# Substitutions in a nanobody against a PRC-barrel protein

The target is a PRC-barrel domain-containing protein, or possibly one domain of it. Its site combines strands and loops, with nonpolar side chains lying among charged ones.

Target sequence: MVDRRLTQMHGLPVVLPDARILGIVHDVVLDEEARTCTHLFVTETTDTIIEGGMHVSIPWSWVRSISDVILLRWFPPTPIPRRPDS

Starting nanobody (VHH) sequence: QVQLVESGGALVQPGGSLRLSCAASGFTVSTNLVSWYRQAPGKEREWVAAINTLVNLISYEDSVKGRFTISRDDARNTVYLQMNSLKPEDTAVYYCARHPTGRERGRDYWGQGTQVTVSS

Predicted complex (target, then binder):
């Protein structure tokens, strides 16, 4: 088991199951009553995955592992990148 | 400018093996995300495998795990897909792609595709 300080989460790349980079962790969202992490707040998102490069909150339950990157076990279906003008 | 060229597609019997190549120019495979996709007739293009050297990650779609291996040759700036234990359902046009990272603006780049046919 490896512990990690919350400040060490900042800047970690968030990686989808297909190895695409979703974005970077900006913050970790806590439920102060339960004293648990609930979401990753992800910024600088890849605009071919998240339209407009919008910030997204990723539920903690979607996280598979945390190391040099945060690997998700699942991500909602997105259009698989295809040649422009399909 | 970014370019990817696939090669190695062929007709093979079930249980056979084939190695696809994706020759890259305009970027280095050793510092990028390169993926393989495939598209069977009448179906949507689907992701197969990826090698993301930016974060030292190799990933496979479940149906090919244990049968396919993605690798790279930095000297030739080429990514390979070794396909073993081929099945008729692996029949498809195989494409390699280069995807931008989160900070990088731009589009996906695709090769022209190479046909793999698995038939008895």
């Amino acid at each position: 088991m490896v512990d990690r300080r919350l400040t060490q989460m900042h800047g970690l790349p968030v990686v989808l199951p297909d190895a695409r980079i979703l974005g970077i962790v900006h913050d970790v969202v806590l439920d102060e009553e339960a004293r648990t992490c609930t979401h990753l707040f992800v910024t600088e998102t890849t605009d071919t995955i998240i339209e407009g490069g919008m910030h997204v909150s990723i539920p903690w339950s979607w996280v598979r592992s945390i190391s040099d990157v945060i690997l998700l076990r699942w991500f909602p279906p997105t259009p698989i990148p295809r040649r422009p003008d399909s | 400018q970014v370019q990817l060229v696939e090669s190695g597609g062929a007709l093979v019997q079930p249980g056979g093996s084939l190695r696809l190549s994706c020759a890259a120019s305009g970027f280095t495979v050793s510092t990028n995300l390169v993926s393989w996709y495939r598209q069977a007739p009448g179906k949507e293009r689907e992701w197969v495998a990826a090698i993301n050297t930016l974060v030292n990650l190799i990933s496979y779609e479940d149906s090919v795990k244990g049968r396919f291996t993605i690798s790279r040759d930095d000297a030739r700036n080429t990514v390979y897909l070794q396909m073993n234990s081929l099945k008729p359902e692996d029949t498809a046009v195989y494409y390699c792609a280069r995807h931008p990272t989160g900070r990088e603006r731009g589009r996906d780049y695709w090769g022209q595709g190479t046909q793999v046919t698995v038939s008895s």

The site takes in the target's Pro13 to Ile24 stretch, the loop around Thr46, strand residues Arg64 and Leu71, and the tail from Ile80 onward. The binder meets it with framework residues and its three variable loops, CDR1, CDR2 and CDR3.

All structures and binding effects here are computed, not measured. Each candidate is built on and compared with the reference, meaning the best design so far.

## Asn52→Tyr and Leu57→Asp

The predicted affinity with Asn52→Tyr and Leu57→Asp falls far below that of the starting reference. In the binder's CDR2, Asn52 hydrogen-bonds to the backbone of target Ala19, and Leu57 rests against the same residue. The candidate cannot be placed reliably. Losing the amide and putting a charge at a nonpolar contact are both plausible costs.

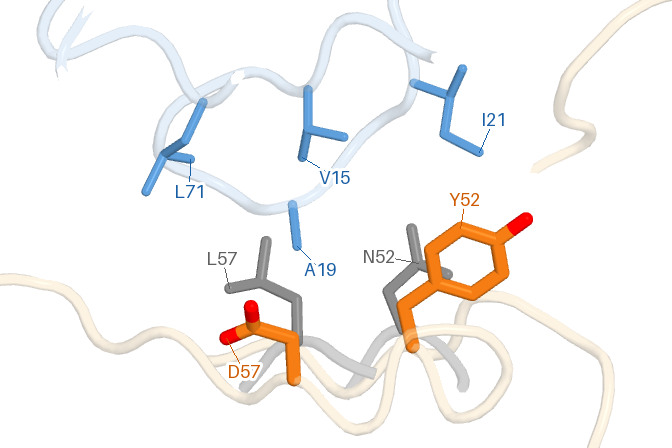
Leu57→Asp and Asn52→Tyr overlaid on the reference pose near target Val15, Ala19, Ile21 and Leu71, with old side chains gray, new ones orange and target residues blue. Throughout, dashed lines are the polar contacts of just the one model drawn; a bond that most other predictions lack is treated as absent in the text.

## Leu33→Val and Asp108→Tyr

After Leu33→Val and Asp108→Tyr, the binder is expected to show a large loss in affinity. In the reference, CDR1's Leu33 lies against target Ala19 and Arg20, and CDR3's Asp108 against target Pro81. No dependable complex emerges, so it is unclear whether valine reaches too little, tyrosine needs too much room, or both.

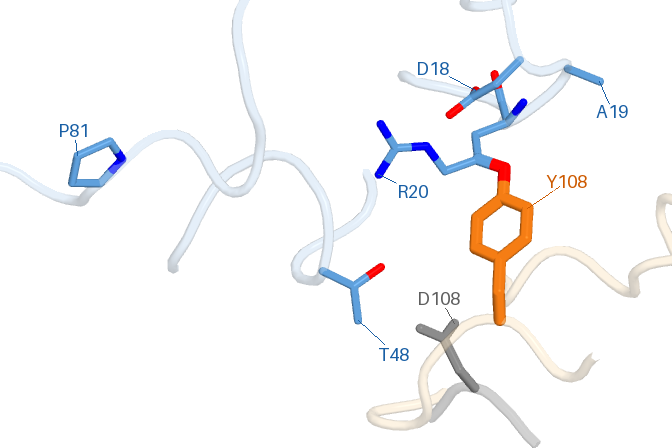
Asp108→Tyr with target Asp18, Ala19, Arg20, Thr48 and Pro81.

## Leu33→Ile and Leu57→Val

As I read the prediction, Leu33→Ile with Leu57→Val is a large gain for binding. Binder residue 33 shifts from target Ala19 and Arg20 to Ile21, while residue 57 keeps target Ala19 and adds Val15. Both new side chains are nonpolar and branch close to the backbone, which may fit this hydrophobic patch more snugly, though their shares cannot be separated. This candidate becomes the reference.

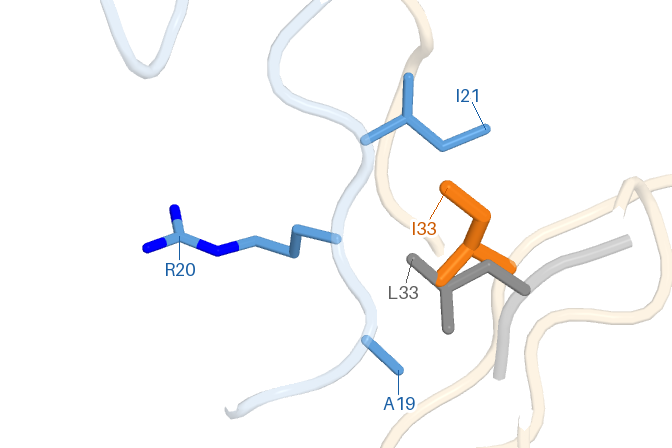
Leu33→Ile with target Ala19, Arg20 and Ile21.

## Arg103→Lys and Arg105→Tyr

Applied together, Arg103→Lys and Arg105→Tyr are predicted to be detrimental to binding. The reference's two CDR3 arginines only graze target Glu44 and Asp47, respectively, and the replacements sit more firmly against them. Closer contact does not explain a loss, but removing a positive charge beside this acidic loop might.

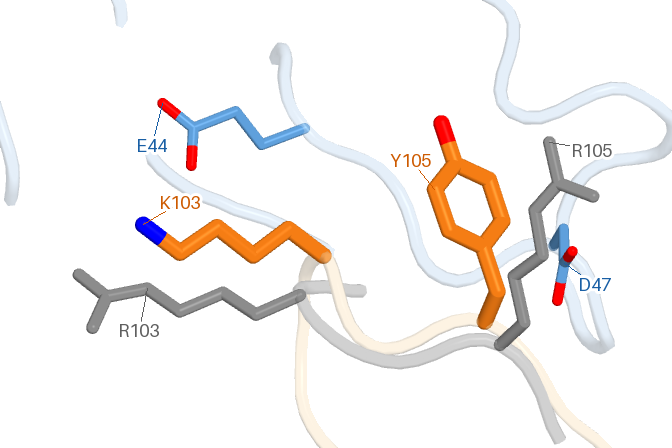
Arg103→Lys and Arg105→Tyr with target Glu44 and Asp47.

## Gly102→Thr and Asp108→Leu

The modelled affinity conferred by Gly102→Thr and Asp108→Leu trails the reference's by a wide margin. In CDR3, Gly102 makes a backbone hydrogen bond to target Thr46, while Asp108 by now only brushes target Thr48. The candidate's placement is uncertain. A branched threonine could restrict the loop's shape, but the leucine could equally be responsible.

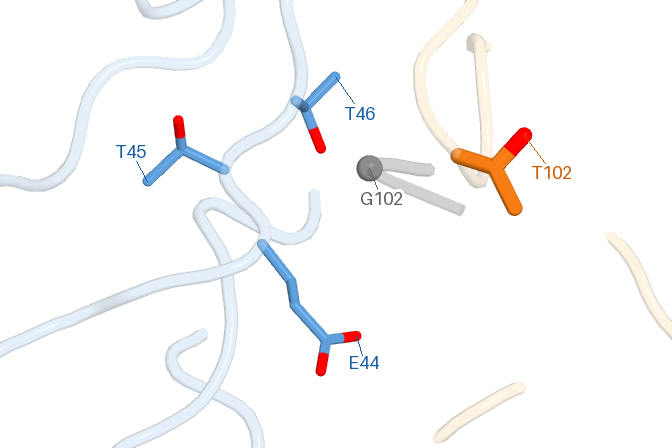
Gly102→Thr overlaid on the reference pose near target Glu44, Thr45 and Thr46.

## Asn52→Ser and Gly106→Leu

After Asn52→Ser and Gly106→Leu, computed affinity drops sharply. Binder Asn52 both touches target Ala19 and hydrogen-bonds to its backbone, whereas CDR3's Gly106 skims target Asp47 and Thr48. Serine may be too short to keep that bond, and leucine may strain the loop, but there is no trustworthy structure to check either idea.

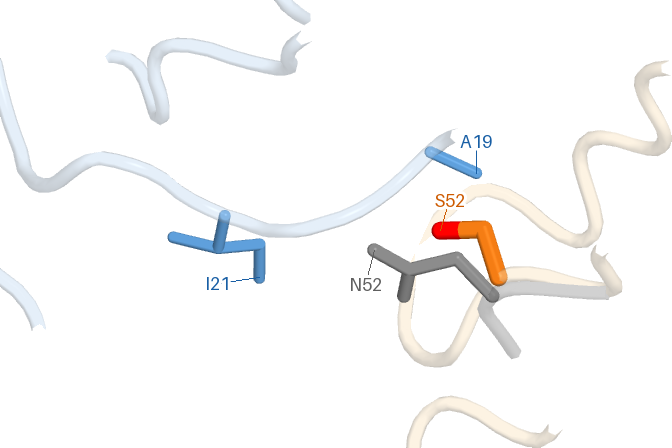
Asn52→Ser overlaid on the reference pose near target Ala19 and Ile21.

## Thr53→Gly and Ser59→Arg

I read Thr53→Gly with Ser59→Arg, both in CDR2, as a predicted gain for binding. Arg59 keeps serine's hydrogen bond to the backbone of target Pro17 and adds contact with target Ala19 and Leu71, despite approaching the like charge of target Arg64. Binder residue 53 has no lasting contact in either form. Elsewhere, binder Pro100 gains target Thr48, and binder Val57 loses target Val15.

Arginine's reach may help, or glycine may let the loop settle differently. Both substitutions pass into the new reference.

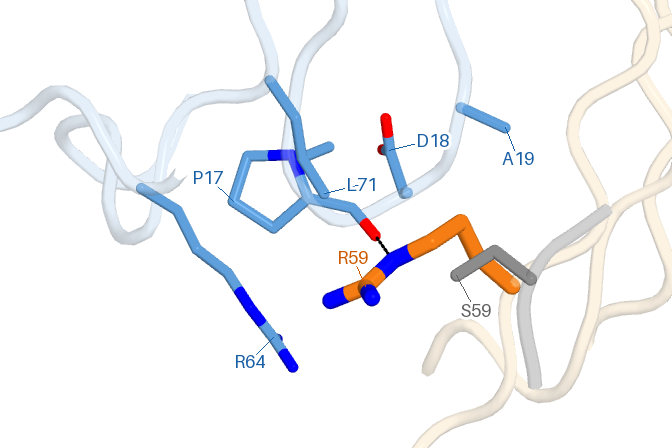
Ser59→Arg with target Pro17, Asp18, Ala19, Arg64 and Leu71.

## Gly102→Tyr

Applied to this binder, Gly102→Tyr is predicted to be roughly neutral. The backbone hydrogen bond to target Thr46 survives, and the tyrosine adds contact with target Ile21, Ile24 and Glu44. A large side chain evidently fits at this CDR3 position, although the contacts do not explain why it brings no gain. The reference keeps glycine.

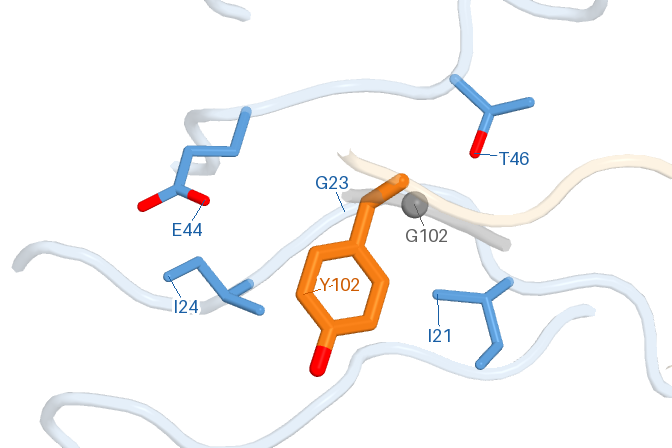
Gly102→Tyr with target Ile21, Gly23, Ile24, Glu44 and Thr46.

## Ser35→Lys and Glu104→Asn

The affinity predicted for Ser35→Lys with Glu104→Asn lags far behind the reference's. CDR1's Ser35 has marginal contact with target Asp18, as CDR3's Glu104 does with target Asp47. On charge alone both changes look reasonable, yet no convincing binding mode results. Lysine may be too long for the space serine occupies.

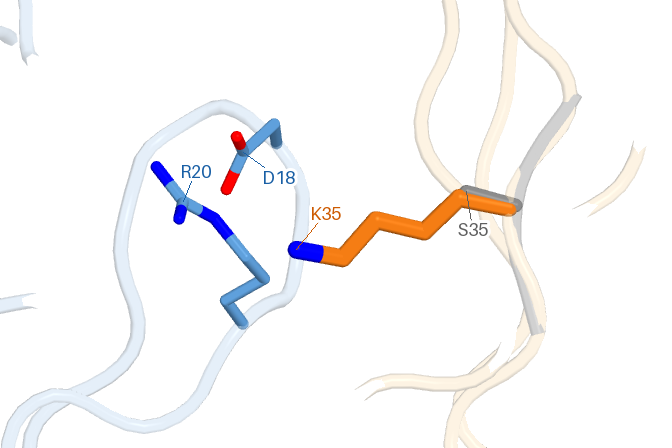
Ser35→Lys overlaid on the reference pose near target Asp18 and Arg20.

## Ala50→His and Pro100→His

After Ala50→His and Pro100→His, the binder is expected to bind much more weakly. CDR2's Ala50 lightly touches target Asp18 and Ala19, and CDR3's Pro100 leans on target Thr48. The new contacts cannot be assigned. Histidine might crowd position 50, while removing proline might loosen CDR3.

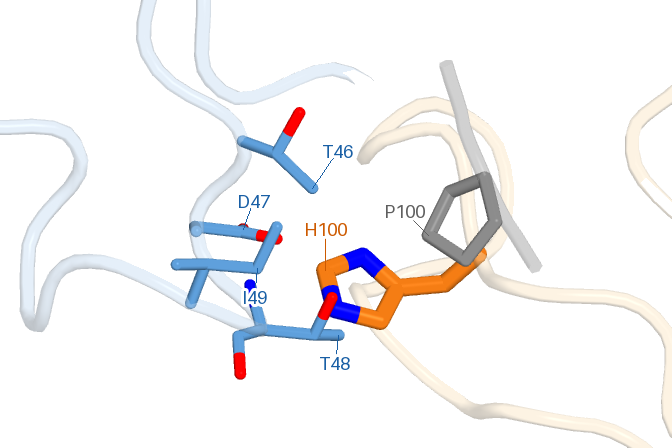
Pro100→His overlaid on the reference pose near target Thr46, Asp47, Thr48 and Ile49.

## His99→Tyr

On my reading, His99→Tyr is a large predicted loss for binding. His99, near the start of CDR3, lies against target Arg20, and this substitution alone leaves the binder without a reliable placement. Both rings are aromatic, so the likely difficulty is tyrosine's greater length or its different hydrogen-bonding groups.

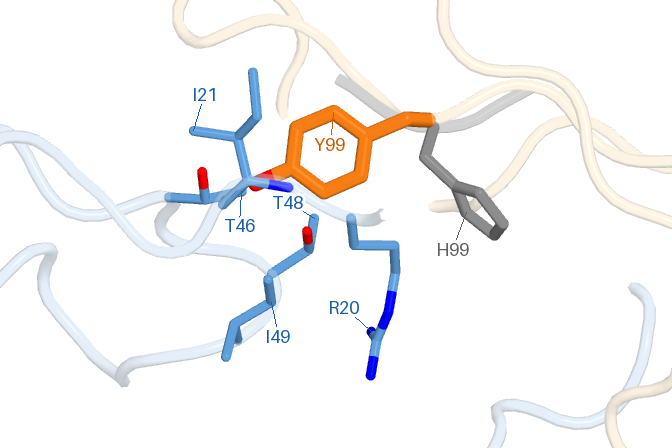
His99→Tyr overlaid on the reference pose near target Arg20, Ile21, Thr46 and Thr48.

## Arg59→Tyr and Arg107→Lys

Together, Arg59→Tyr and Arg107→Lys are predicted to be highly detrimental. Binder Arg59 hydrogen-bonds to the backbone of target Pro17 and lies along Ala19 and Leu71, while CDR3's Arg107 hardly reaches target Thr48. The candidate's geometry is unresolved. A rigid ring at the well-engaged position 59 seems the likelier cause, but it is not tested alone.

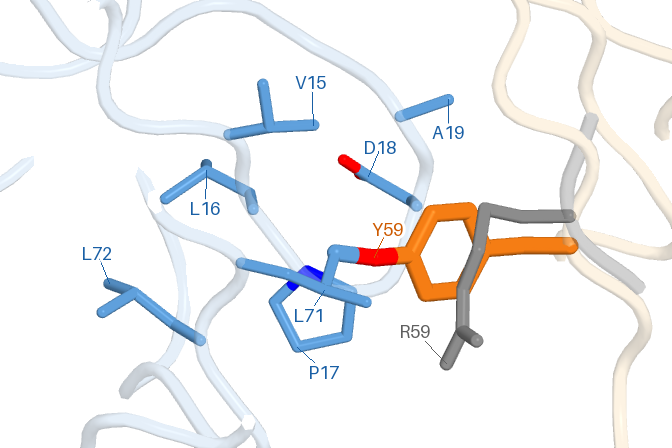
Arg59→Tyr with target Val15, Pro17, Ala19 and Leu71.

## His99→Tyr and Thr101→Ile

The computed affinity with His99→Tyr and Thr101→Ile is far below the reference's. In CDR3, His99 meets target Arg20 and Thr101 only grazes target Thr46. Again no credible complex forms in the model. His99→Tyr does as much by itself, so the result says little about isoleucine except that it offers no rescue.

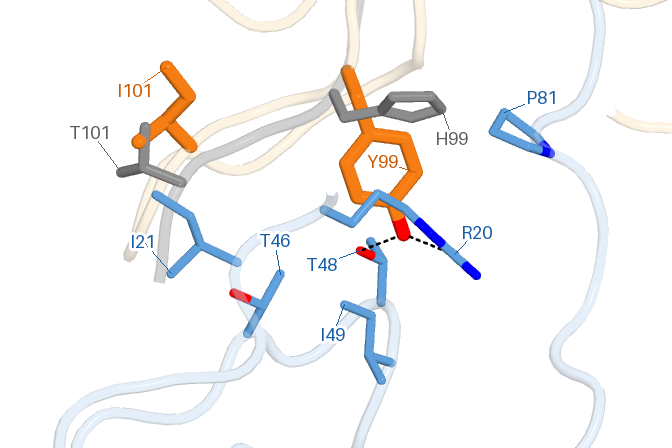
His99→Tyr and Thr101→Ile with target Arg20, Ile21, Thr46 and Thr48.

## Val55→Ile and Arg59→Ser

After Val55→Ile and Arg59→Ser, the binder shows a steep loss in predicted affinity. CDR2's Val55 nestles against target Pro13 and Val69, where an extra carbon may not fit. Serine at 59 would presumably give up arginine's contact with target Ala19 and Leu71. With the binder's placement in doubt, neither explanation is confirmed.

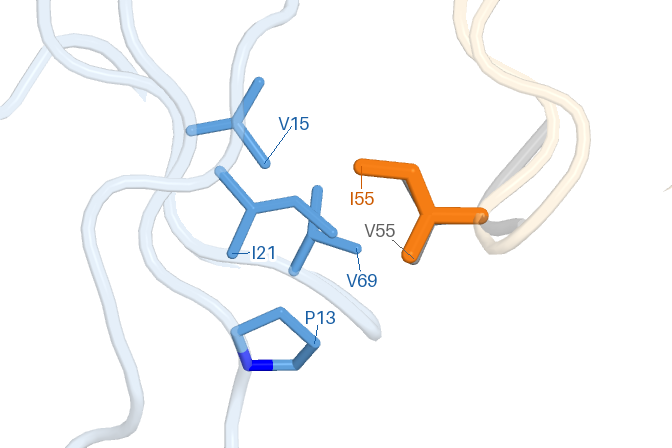
Val55→Ile with target Pro13, Val15, Ile21 and Val69.

## Arg103→His and Arg107→Leu

I take Arg103→His with Arg107→Leu to be a loss for modelled binding. Binder residue 103 stays in faint contact with target Glu44, while residue 107 loses its light touch on target Thr48. Elsewhere, binder Arg105 and Asp108 gain target Asp47 and Pro81, respectively, and binder Gln112 hydrogen-bonds to target Arg83. Binder Arg45 and Pro100 lose target Ile80 and Thr48. Those losses, or the reduced positive charge near the acidic loop, may outweigh the additions.

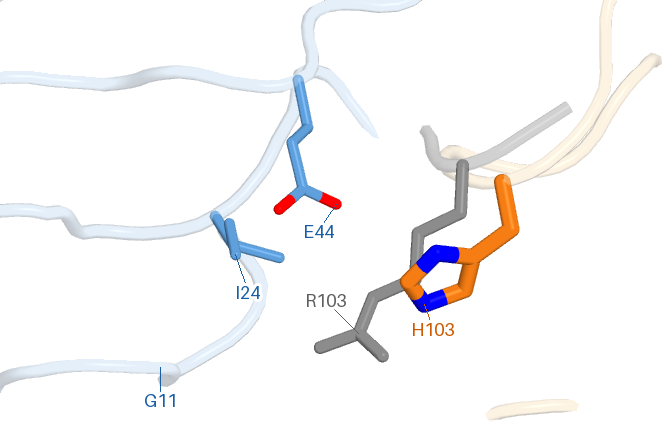
Arg103→His with target Gly11, Ile24 and Glu44.

## Arg59→Ser and Thr101→Val

Applied to the reference, Arg59→Ser and Thr101→Val are predicted to be about neutral. Binder Ser59 keeps the bond to target Pro17 but gives up Ala19 and Leu71, and the like-charge encounter with target Arg64 disappears. Binder residue 101 trades a glancing contact with target Thr46 for a firmer one with Ile21. These effects may cancel, and the reference stands. Serine's acceptability here casts suspicion on Val55→Ile in the earlier pair, unless Val101 is compensating.

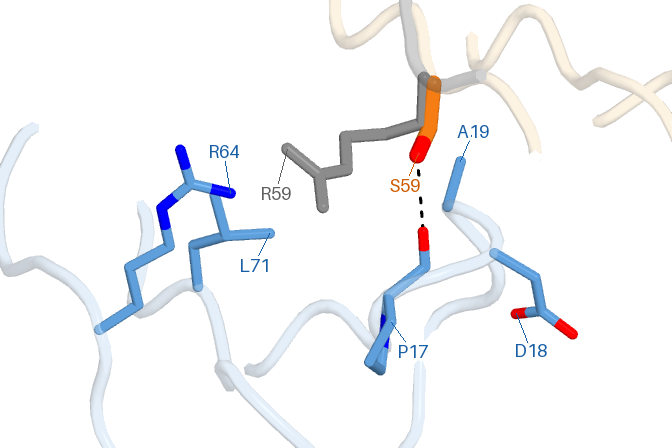
Arg59→Ser with target Pro17, Asp18, Ala19, Arg64 and Leu71.

## Ser35→Lys and Gly102→Ala

The expected affinity with Ser35→Lys and Gly102→Ala falls far short of the reference's. Binder Ser35 sits at the edge of target Asp18, and Gly102 bonds through its backbone to target Thr46. The candidate has no well-defined position on the target. Since position 102 accepts tyrosine and both Lys35 candidates fare badly, lysine is the stronger suspect.

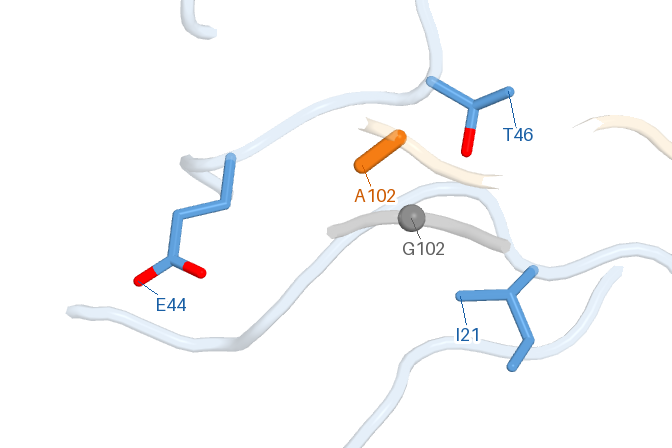
Gly102→Ala overlaid on the reference pose near target Ile21, Glu44 and Thr46.

## Gly102→Leu

After Gly102→Leu, the binder is predicted to gain affinity over the reference. Leucine settles against target Pro13, Ile21 and Ile24, while the backbone bond to target Thr46 and binder Pro100's contact with target Thr48 disappear. Covering this nonpolar patch apparently repays those losses. Unlike tyrosine, leucine engages Pro13 rather than the charged Glu44, which may explain their different outcomes. The substitution is kept.

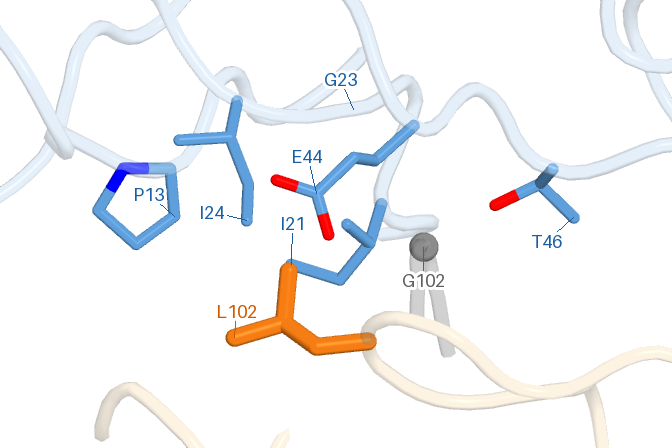
Gly102→Leu with target Pro13, Ile21, Ile24, Glu44 and Thr46.

## The substitutions carried forward

The best design overall carries Leu33→Ile, Thr53→Gly, Leu57→Val, Ser59→Arg and Gly102→Leu, and its predicted binding is far better than the start's. Its interface is modelled with confidence.

Final sequence: QVQLVESGGALVQPGGSLRLSCAASGFTVSTNIVSWYRQAPGKEREWVAAINGLVNVIRYEDSVKGRFTISRDDARNTVYLQMNSLKPEDTAVYYCARHPTLRERGRDYWGQGTQVTVSS

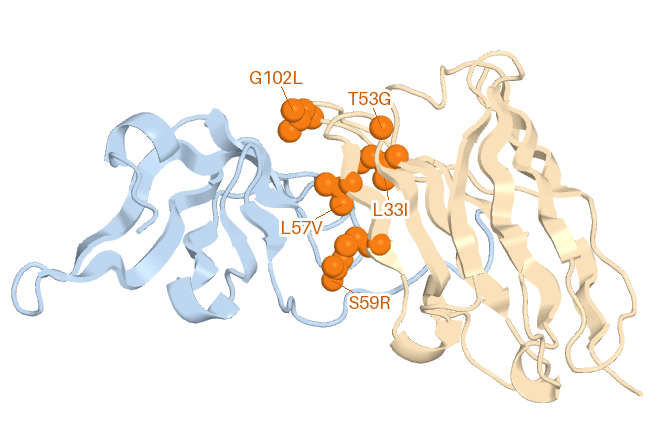
The whole final complex, with the target pale blue, the binder pale orange and side chains that differ from the start as orange spheres.

The predictions favor aliphatic side chains over the target's nonpolar surface around Pro13, Ile21, Ile24 and Val69. Binder Ile33, Val55 and Leu102 all converge on target Ile21. Leu102 is the only gain isolated to one substitution, while Ile33 is favored jointly with Val57.

They also favor hydrogen-bonding side chains facing the target's backbone, with binder Asn52 at Ala19 and Arg59 at Pro17. Serine can serve at 59, at least alongside Val101. Positive charge appears to suit the acidic loop, where binder Arg103 and Arg105 form salt bridges with target Glu44 and Asp47 in the final model. Binder His99 lies against target Arg20. The framework contacts are never varied: Trp47 meets target Asp18, and Tyr37, Arg45 and Trp110 hold the tail around target Ile80.

The predictions argue most directly against tyrosine at binder position 99. On the weaker evidence of paired substitutions, they also disfavor lysine at 35, aspartate at 57, tyrosine at 59, added bulk at 50 or 55, and replacing Asn52, Arg103 or Asp108.